Nanobody substitutions against endoribonuclease YbeY

The target is endoribonuclease YbeY, with the sequence: MSDDGPRPSPGNVPAGTALDIDVVRHDGAWAERGIGDAMVELAAHAALAVAPPLKDARYELTIVLTDDAEIGQLNRTWRGKDQPTNVLSFPAGDIPHGAEGAENAVHGGCVPLGDVVIAFETTEAEAAEKAITLPDHVSHLVVHGTLHLLGFDHLDDAEAEQMEGLERQALASLGISDPYADDDDPAADRGTDGKAGLAEIV

The starting nanobody is: EVQLVESGGGLVQTGDSLRLSCAASGSSASISMAAWFRQAPGKQRELVARVNSYGEANYADFAKVRFTISRDTAKQTVYLQMSSLRPEDTAVYYCAVLIRARRYWGQGTQVTVSS

In silico complex, binder last:
């Protein structure tokens, strides 16, 4: 039998749930730095596995790999901030649950989650600053952005702790070290990489 | 290809109301962000209002009381209800939408408010 069964964590993704991922490359030297579609897709699947939507459905996600120029334009237009950022998440709406979720349902049999947009130069600089590989940092940003599309946020300490816990679980399933463990790690003294450096939901 | 068609502009008198519409065609993908901008003669384009996919809206100060942005996801249409119009609201109004993380602009629709 081919090895194309359920993707990331066994038992965490309901049998009737699927995720269609479209990885789109607008700009940035992603391929030259070893950022392939498969690793990005695996990171998105890992996020879904640790936070499966309540309703069985075929979900749709777009991940845009681009540069600081484009993400800065988006940040300026949609958040009023005239600067690039590492990642932006644009939800398509609430995930279906109860009556209000139904309005966001089904465009041709799929439930759109939304878009995650990642900027090359900022991401590359952050990976270097944190002394981690670019693929590992990209995987973290994809997980983070996808969890935003699934309705998680970090507006207060409780929300931040919950979201960070899910991020650690998803990254662990990919073999990636805990990005929030640097308080006791000698490498953590290098960073100014506080929570403020991670993505905003729009 | 995605195309935006604005409508509903025109010549009105001070105190009148108008409803602008912006219909997106050429894609079945969801509009994740929408906004109205305006540009008066000799001025830079400025935000009027924006709304996210949850229906949460933000307004420029001049618009907070008098204007309402809304959307109809089934029709892929964005609206701007403008009330108590004033001569200083005279401008070309532009719709902007975000679809699959790409920003699209409408051609603009003229609103002229006479004294």
């Amino acid at each position: 039998m081919s090895d194309d069964g359920p993707r990331p964590s066994p038992g965490n993704v309901p049998a009737g749930t699927a995720l269609d991922i479209d990885v789109v490359r607008h700009d940035g030297a992603w391929a030259e730095r070893g950022i392939g579609d498969a690793m990005v897709e695996l990171a998105a699947h890992a996020a879904l596995a640790v936070a499966p939507p309540l309703k069985d459905a075929r979900y749709e996600l777009t991940i845009v790999l681009t540069d600081d120029a484009e993400i800065g334009q988006l940040n300026r237009t949609w958040r009023g901030k005239d600067q690039p950022t590492n990642v932006l998440s644009f939800p398509a709406g609430d995930i279906p649950h109860g009556a209000e979720g139904a309005e966001n349902a089904v465009h041709g049999g799929c439930v759109p989650l939304g878009d995650v947009v990642i900027a090359f130069e900022t991401t590359e600089a952050e990976a270097a600053e944190k002394a981690i590989t670019l693929p590992d940092h990209v995987s973290h940003l994809v997980v983070h952005g996808t969890l935003h599309l699934l309705g998680f946020d970090h507006l207060d300490d409780a929300e931040a702790e919950q979201m960070e816990g899910l991020e650690r679980q998803a990254l662990a399933s990919l073999g990636i070290s805990d990005p929030y463990a640097d308080d006791d790690d000698p490498a953590a003294d290098r960073g100014t990489d506080g929570k403020a450096g991670l993505a905003e939901i729009v | 290809e995605v195309q935006l068609v604005e409508s509903g502009g025109g010549l009105v008198q001070t105190g009148d109301s108008l409803r602008l519409s912006c219909a997106a065609s050429g894609s079945s993908a969801s509009i994740s962000m929408a906004a109205w901008f305006r540009q008066a003669p000799g001025k830079q384009r400025e935000l009027v209002a924006r709304v996210n996919s949850y229906g949460e809206a933000n307004y420029a100060d001049f618009a907070k009381v008098r204007f309402t942005i809304s959307r109809d996801t089934a029709k892929q249409t964005v609206y701007l209800q403008m009330s108590s119009l004033r001569p200083e609201d005279t401008a070309v109004y532009y719709c902007a939408v975000l679809i699959r993380a790409r920003r699209y602009w409408g051609q603009g629709t003229q609103v002229t408010v006479s004294s």

Every structure and outcome described here comes from a model's prediction, not from an experiment.

Step 1. Introduce A96→F into CDR3 of the starting nanobody, the first reference, and what you get is a large decline in predicted binding. The alanine only grazes target W78, and with phenylalanine the binder can no longer be placed reliably. There may be too little room for a ring here. The substitution is dropped.

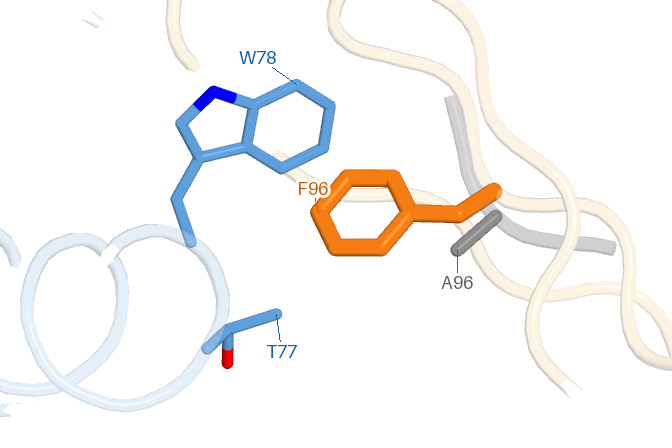
A96→F beside target T77 and W78, with the old side chain in gray, the new one in orange and target residues in blue. Here and below, any dashes link polar atoms that lie close in one sampled model; the description keeps to bonds found in a majority of the models.

Step 2. S28→R + A34→T + N52→F seems to hurt predicted binding badly, so the reference stands. Beforehand, binder S28 has no lasting contact, while A34 and N52 just brush target W78 and V202 respectively. The variant has no dependable binding position, and these sparse contacts do not reveal which substitution is responsible.

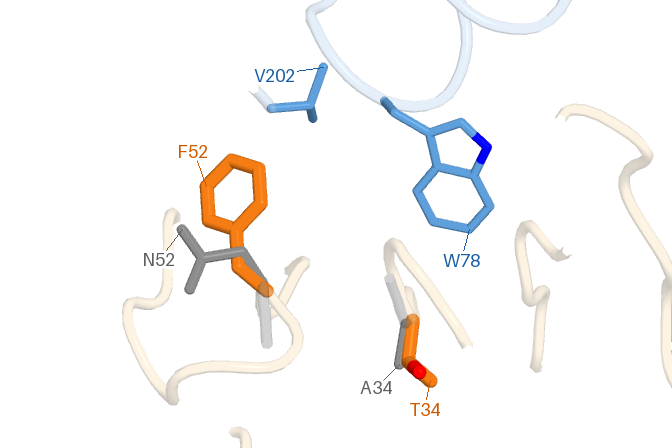
N52→F and A34→T near target W78 and V202, with the variant laid onto the earlier design's pose.

Step 3. The binder bearing A101→Y in CDR3 is predicted to stick about as well as the reference. Alanine lies against target V64 and D115, and its backbone hydrogen-bonds to the latter. Tyrosine keeps all this and reaches target V24, H26 and T62, but binder R100 loses its salt bridge to target E60. Gain and loss may cancel, and the alanine stays.

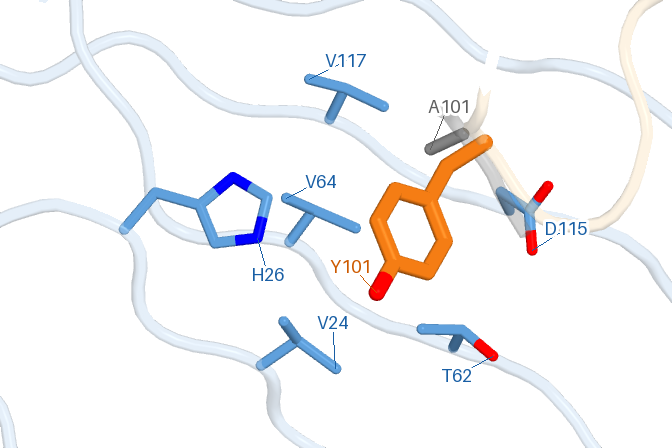
A101→Y among target V24, H26, T62, V64, D115 and V117.

Step 4. Introduce A35→V in CDR1 and modelled binding falls steeply. Alanine sits against target W78, whereas the valine variant yields no trustworthy complex. Valine is also hydrophobic, so the likely trouble is its larger, branched shape, either against the tryptophan or within the nanobody itself. It is not kept.

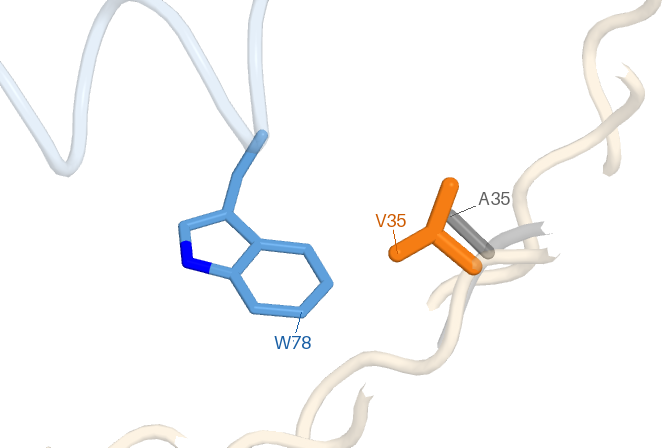
A35→V next to target W78.

Step 5. Y54→R + A96→E + L98→F appears to do severe harm to predicted binding and is discarded. In the reference, binder Y54 rests on target P91, G93 and D94, and binder L98 on target W78 and F90. The variant's placement is too uncertain to give contacts. Glutamate at binder position 96 could crowd target W78, in line with step 1, but its effect is not isolated.

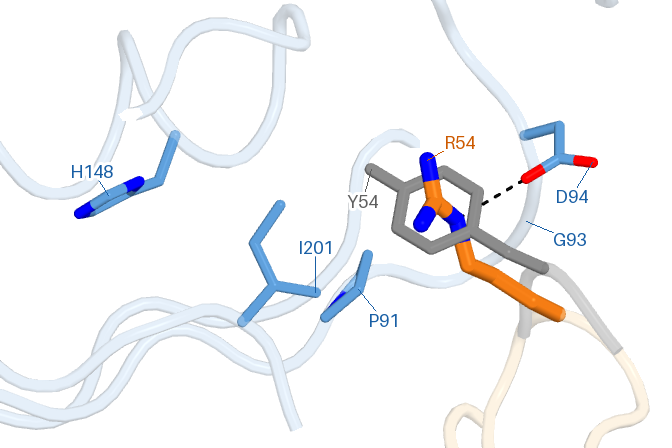
Y54→R with target P91, G93, D94, H148 and I201.

Step 6. The binder bearing R50→W + L98→D is expected to stick worse than the reference, which stays. Tryptophan keeps the arginine's hydrogen bond to the backbone of target W78 but loses target R79. Aspartate hydrogen-bonds to target W78 but gives up target F90. Elsewhere, binder F37 and A101 part from target T77 and D115 respectively, and new packing on target T62 and V117 apparently does not compensate. Either substitution could be at fault.

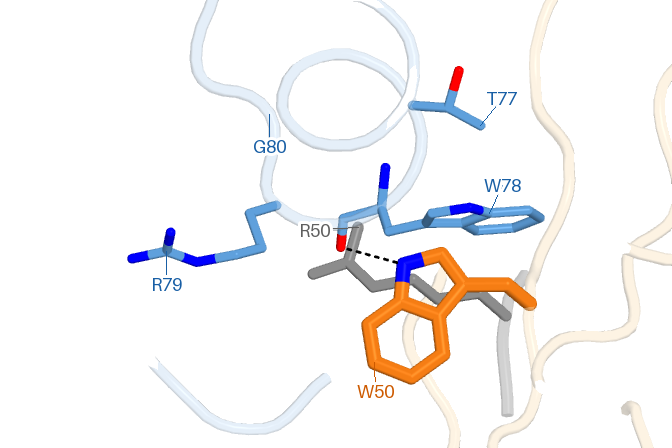
R50→W beside target T77, W78, R79 and G80.

Step 7. Introduce S32→T + Y54→R and the result is an improvement in predicted binding. In CDR1, threonine holds the serine's contact with target F90 and adds target A92, plausibly through its extra methyl group. In CDR2, arginine only skims the target loop on which tyrosine rested, along with target I201 and V202. Binder R103 also gains a hydrogen bond to target Q73. The credit cannot be divided, and both substitutions enter the new reference.

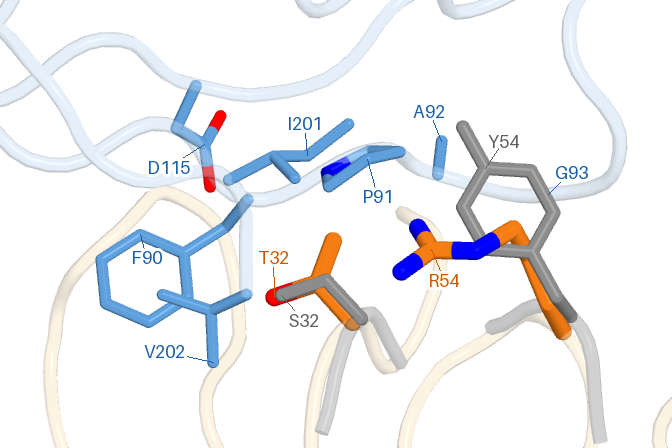
Y54→R and S32→T around target F90, P91, A92, G93, I201 and V202.

Step 8. S30→G + M33→Q + R103→E seems to help modelled binding, and this variant becomes the reference. Glycine sheds only faint contacts. Glutamine still lies against target W78 and F90, and hydrogen-bonds to the backbone of target V202, where methionine simply packed.

At CDR3 position 103, arginine hydrogen-bonds to target Q73 and T77. Glutamate does the same, adds a bond to target W78, and extends the packing from target T77 to L74 and W78. A carboxylate can accept a hydrogen bond from the tryptophan's ring NH, as an arginine side chain cannot. That may contribute, though the substitutions are judged together.

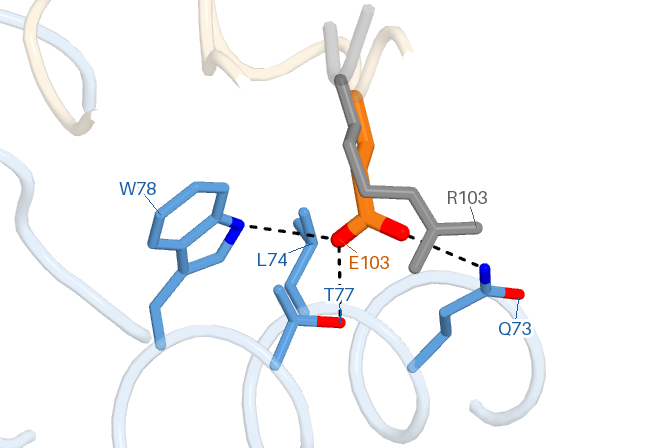
R103→E facing target Q73, L74, T77 and W78.

Step 9. The binder bearing E103→K is predicted to hold the target less well than the reference. Lysine still bonds to target T77 and touches W78, but loses the hydrogen bonds to target Q73 and W78 and the packing on L74. A bond from binder N52 to the backbone of target V202 also goes. This suggests that the target helix prefers a hydrogen-bond acceptor to a positively charged donor here, and glutamate stays.

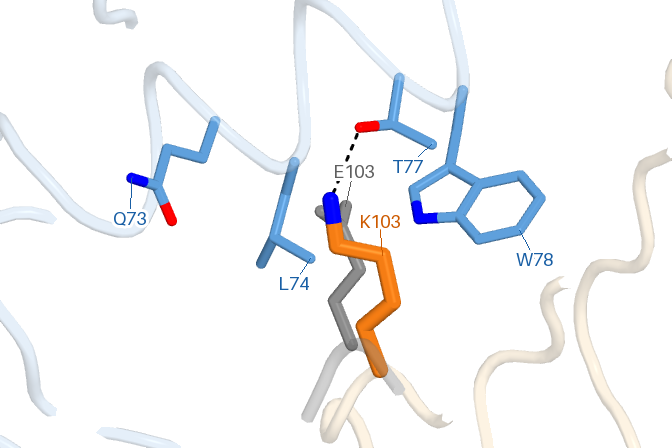
E103→K facing target Q73, L74, T77 and W78.

Step 10. Introduce S53→A + R102→Q and there is no real shift in computed binding, so the reference is unchanged. Alanine remains against target A92 but, lacking a hydroxyl, loses the serine's bonds to the backbone of target P91 and G93. Glutamine hardly reaches target H26, to which arginine was hydrogen-bonded. Either these bonds are worth little, perhaps because water can replace them, or new packing of binder R54 on target P91 offsets them.

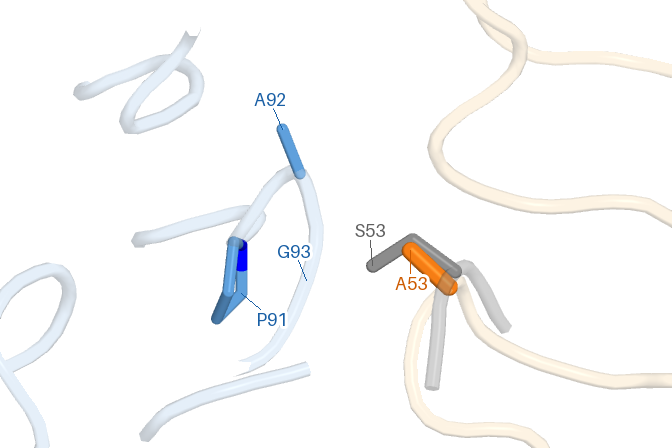
S53→A by target P91, A92 and G93.

Step 11. N52→G + S53→D + L98→A seems to matter little for predicted binding and is not carried forward. Glycine loses the bond to target V202, and aspartate keeps the serine's backbone bond to target G93 but not to P91. Alanine still touches target W78 and F90, as leucine does. Meanwhile binder R54 settles against target P91 and bonds to the backbone of target A92 and G93, which may balance the losses.

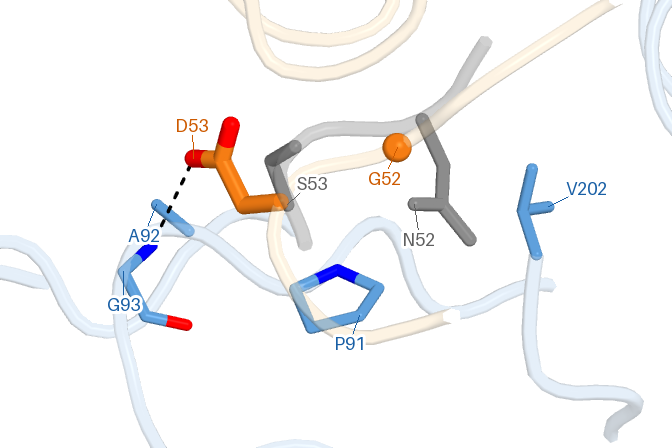
S53→D and N52→G near target P91, A92, G93 and V202.

Step 12. The binder bearing A35→S + R54→K is modelled as sticking worse than the reference, and neither substitution is kept. Serine touches target W78 just as alanine does. Arginine packs against target D94 in this reference, while lysine scarcely meets it, and binder N52 loses its bond to target V202. A polar hydroxyl may be unwelcome against the tryptophan, but the lysine could equally be the cause.

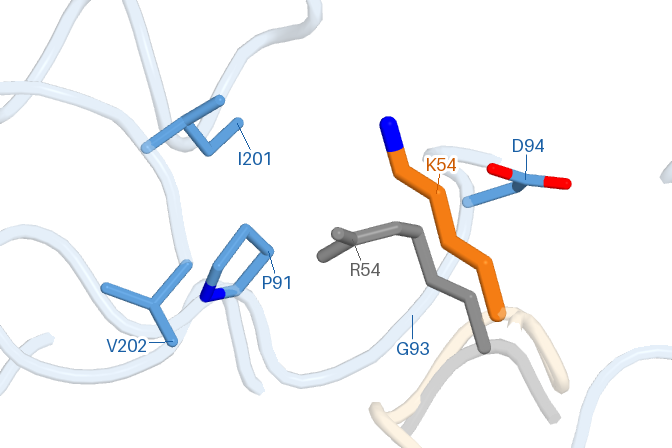
R54→K with target P91, G93, D94, I201 and V202.

Step 13. Introduce R50→Y in CDR2 and predicted binding declines. Arginine lies along target W78 and R79 and hydrogen-bonds to the W78 backbone. Tyrosine retains only the packing on target W78, and the bond from binder N52 to target V202 disappears too. A long, flexible donor probably reaches that backbone more easily than a rigid ring. Arginine is retained.

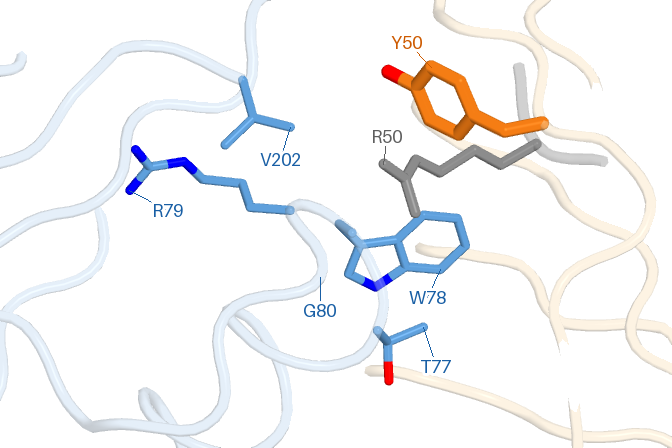
R50→Y beside target T77, W78, R79, G80 and V202.

Step 14. R50→M + R54→I + E103→Y appears to weaken computed binding greatly and is set aside. Methionine touches target W78 without the arginine's backbone bond or its contact with target R79, and isoleucine largely lets go of target D94. Tyrosine preserves the glutamate's contacts except the bond to target Q73. Binder L98 gains target L74, but binder F37 loses its packing on target T77 and binder N52 its bond to target V202. Several losses may be adding up.

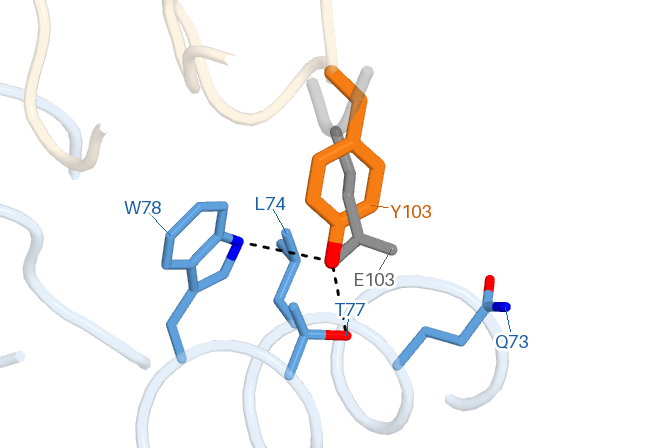
E103→Y facing target Q73, L74, T77 and W78.

Step 15. The binder bearing R50→W alone is predicted to stick worse than the reference, which is kept. Unlike in step 6, tryptophan makes no persistent contact, so the arginine's hold on target W78 and R79 is gone. Every replacement tried here loses target R79, suggesting that the arginine's reach matters alongside its hydrogen bond.

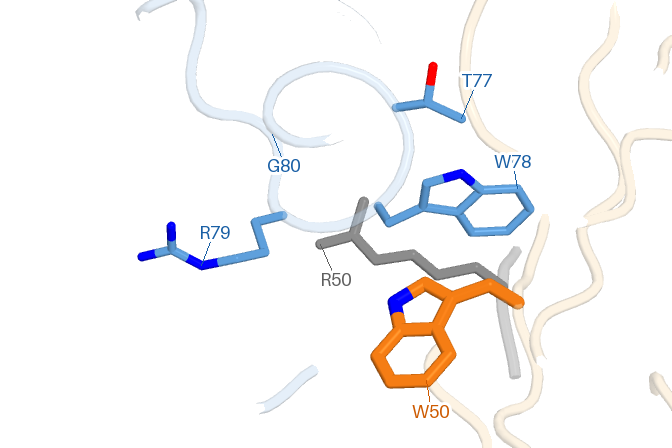
R50→W with target T77, W78, R79 and G80.

Step 16. Introduce L98→Y in CDR3 and what you get is better predicted binding. Tyrosine keeps the leucine's packing on target W78 and F90, extends it to target L74 and D115, and hydrogen-bonds to that aspartate. A ring tipped with a hydroxyl seems suited to this hydrophobic patch with an acidic edge. Binder R50 gains a bond to the backbone of target T77, while binder N52 loses its bond to target V202 and binder A101 its packing on target D115. The substitution is kept.

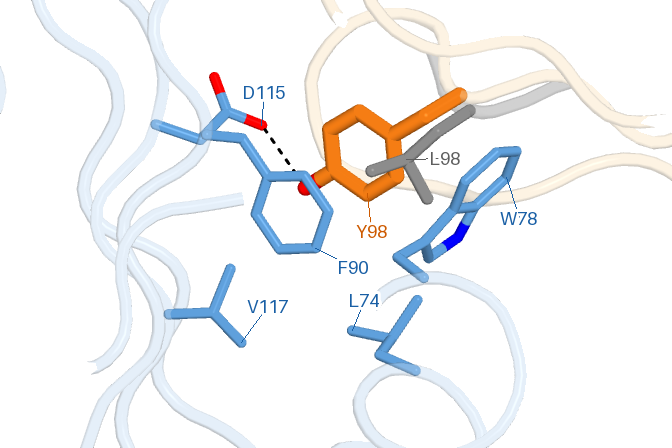
L98→Y among target L74, W78, F90, D115 and V117.

The best design overall carries S30→G + S32→T + M33→Q + Y54→R + L98→Y + R103→E. Its interface is modelled with confidence, and its predicted binding is far better than that of the starting nanobody.

Its sequence is: EVQLVESGGGLVQTGDSLRLSCAASGSSAGITQAAWFRQAPGKQRELVARVNSRGEANYADFAKVRFTISRDTAKQTVYLQMSSLRPEDTAVYYCAVYIRAREYWGQGTQVTVSS

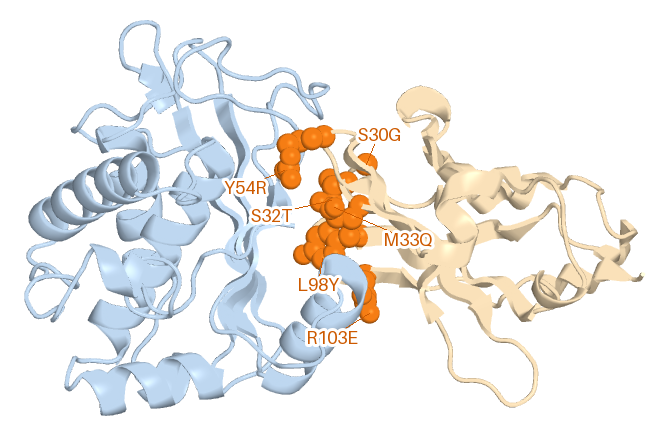
The whole final complex, with the target in pale blue, the binder in pale orange and side chains that differ from the start as orange spheres.

The predictions favor a binder that surrounds target W78 and engages the adjoining helix and strands. The best-supported choices on the binder are arginine at 50, to reach the helix backbone and target R79; tyrosine at 98, to pack on target L74, W78 and F90 while bonding to D115; and glutamate at 103, to accept hydrogen bonds from target Q73, T77 and W78. Binder T32 and Q33 add packing, although their benefit is seen only in combinations. Binder positions 52, 53, 101 and 102 look more tolerant, and extra contacts there need not improve predicted binding.

The predictions also favor keeping small alanines at binder positions 35 and 96, next to target W78. They argue against added bulk at either site, an aromatic ring in place of binder R50, and lysine in place of binder E103.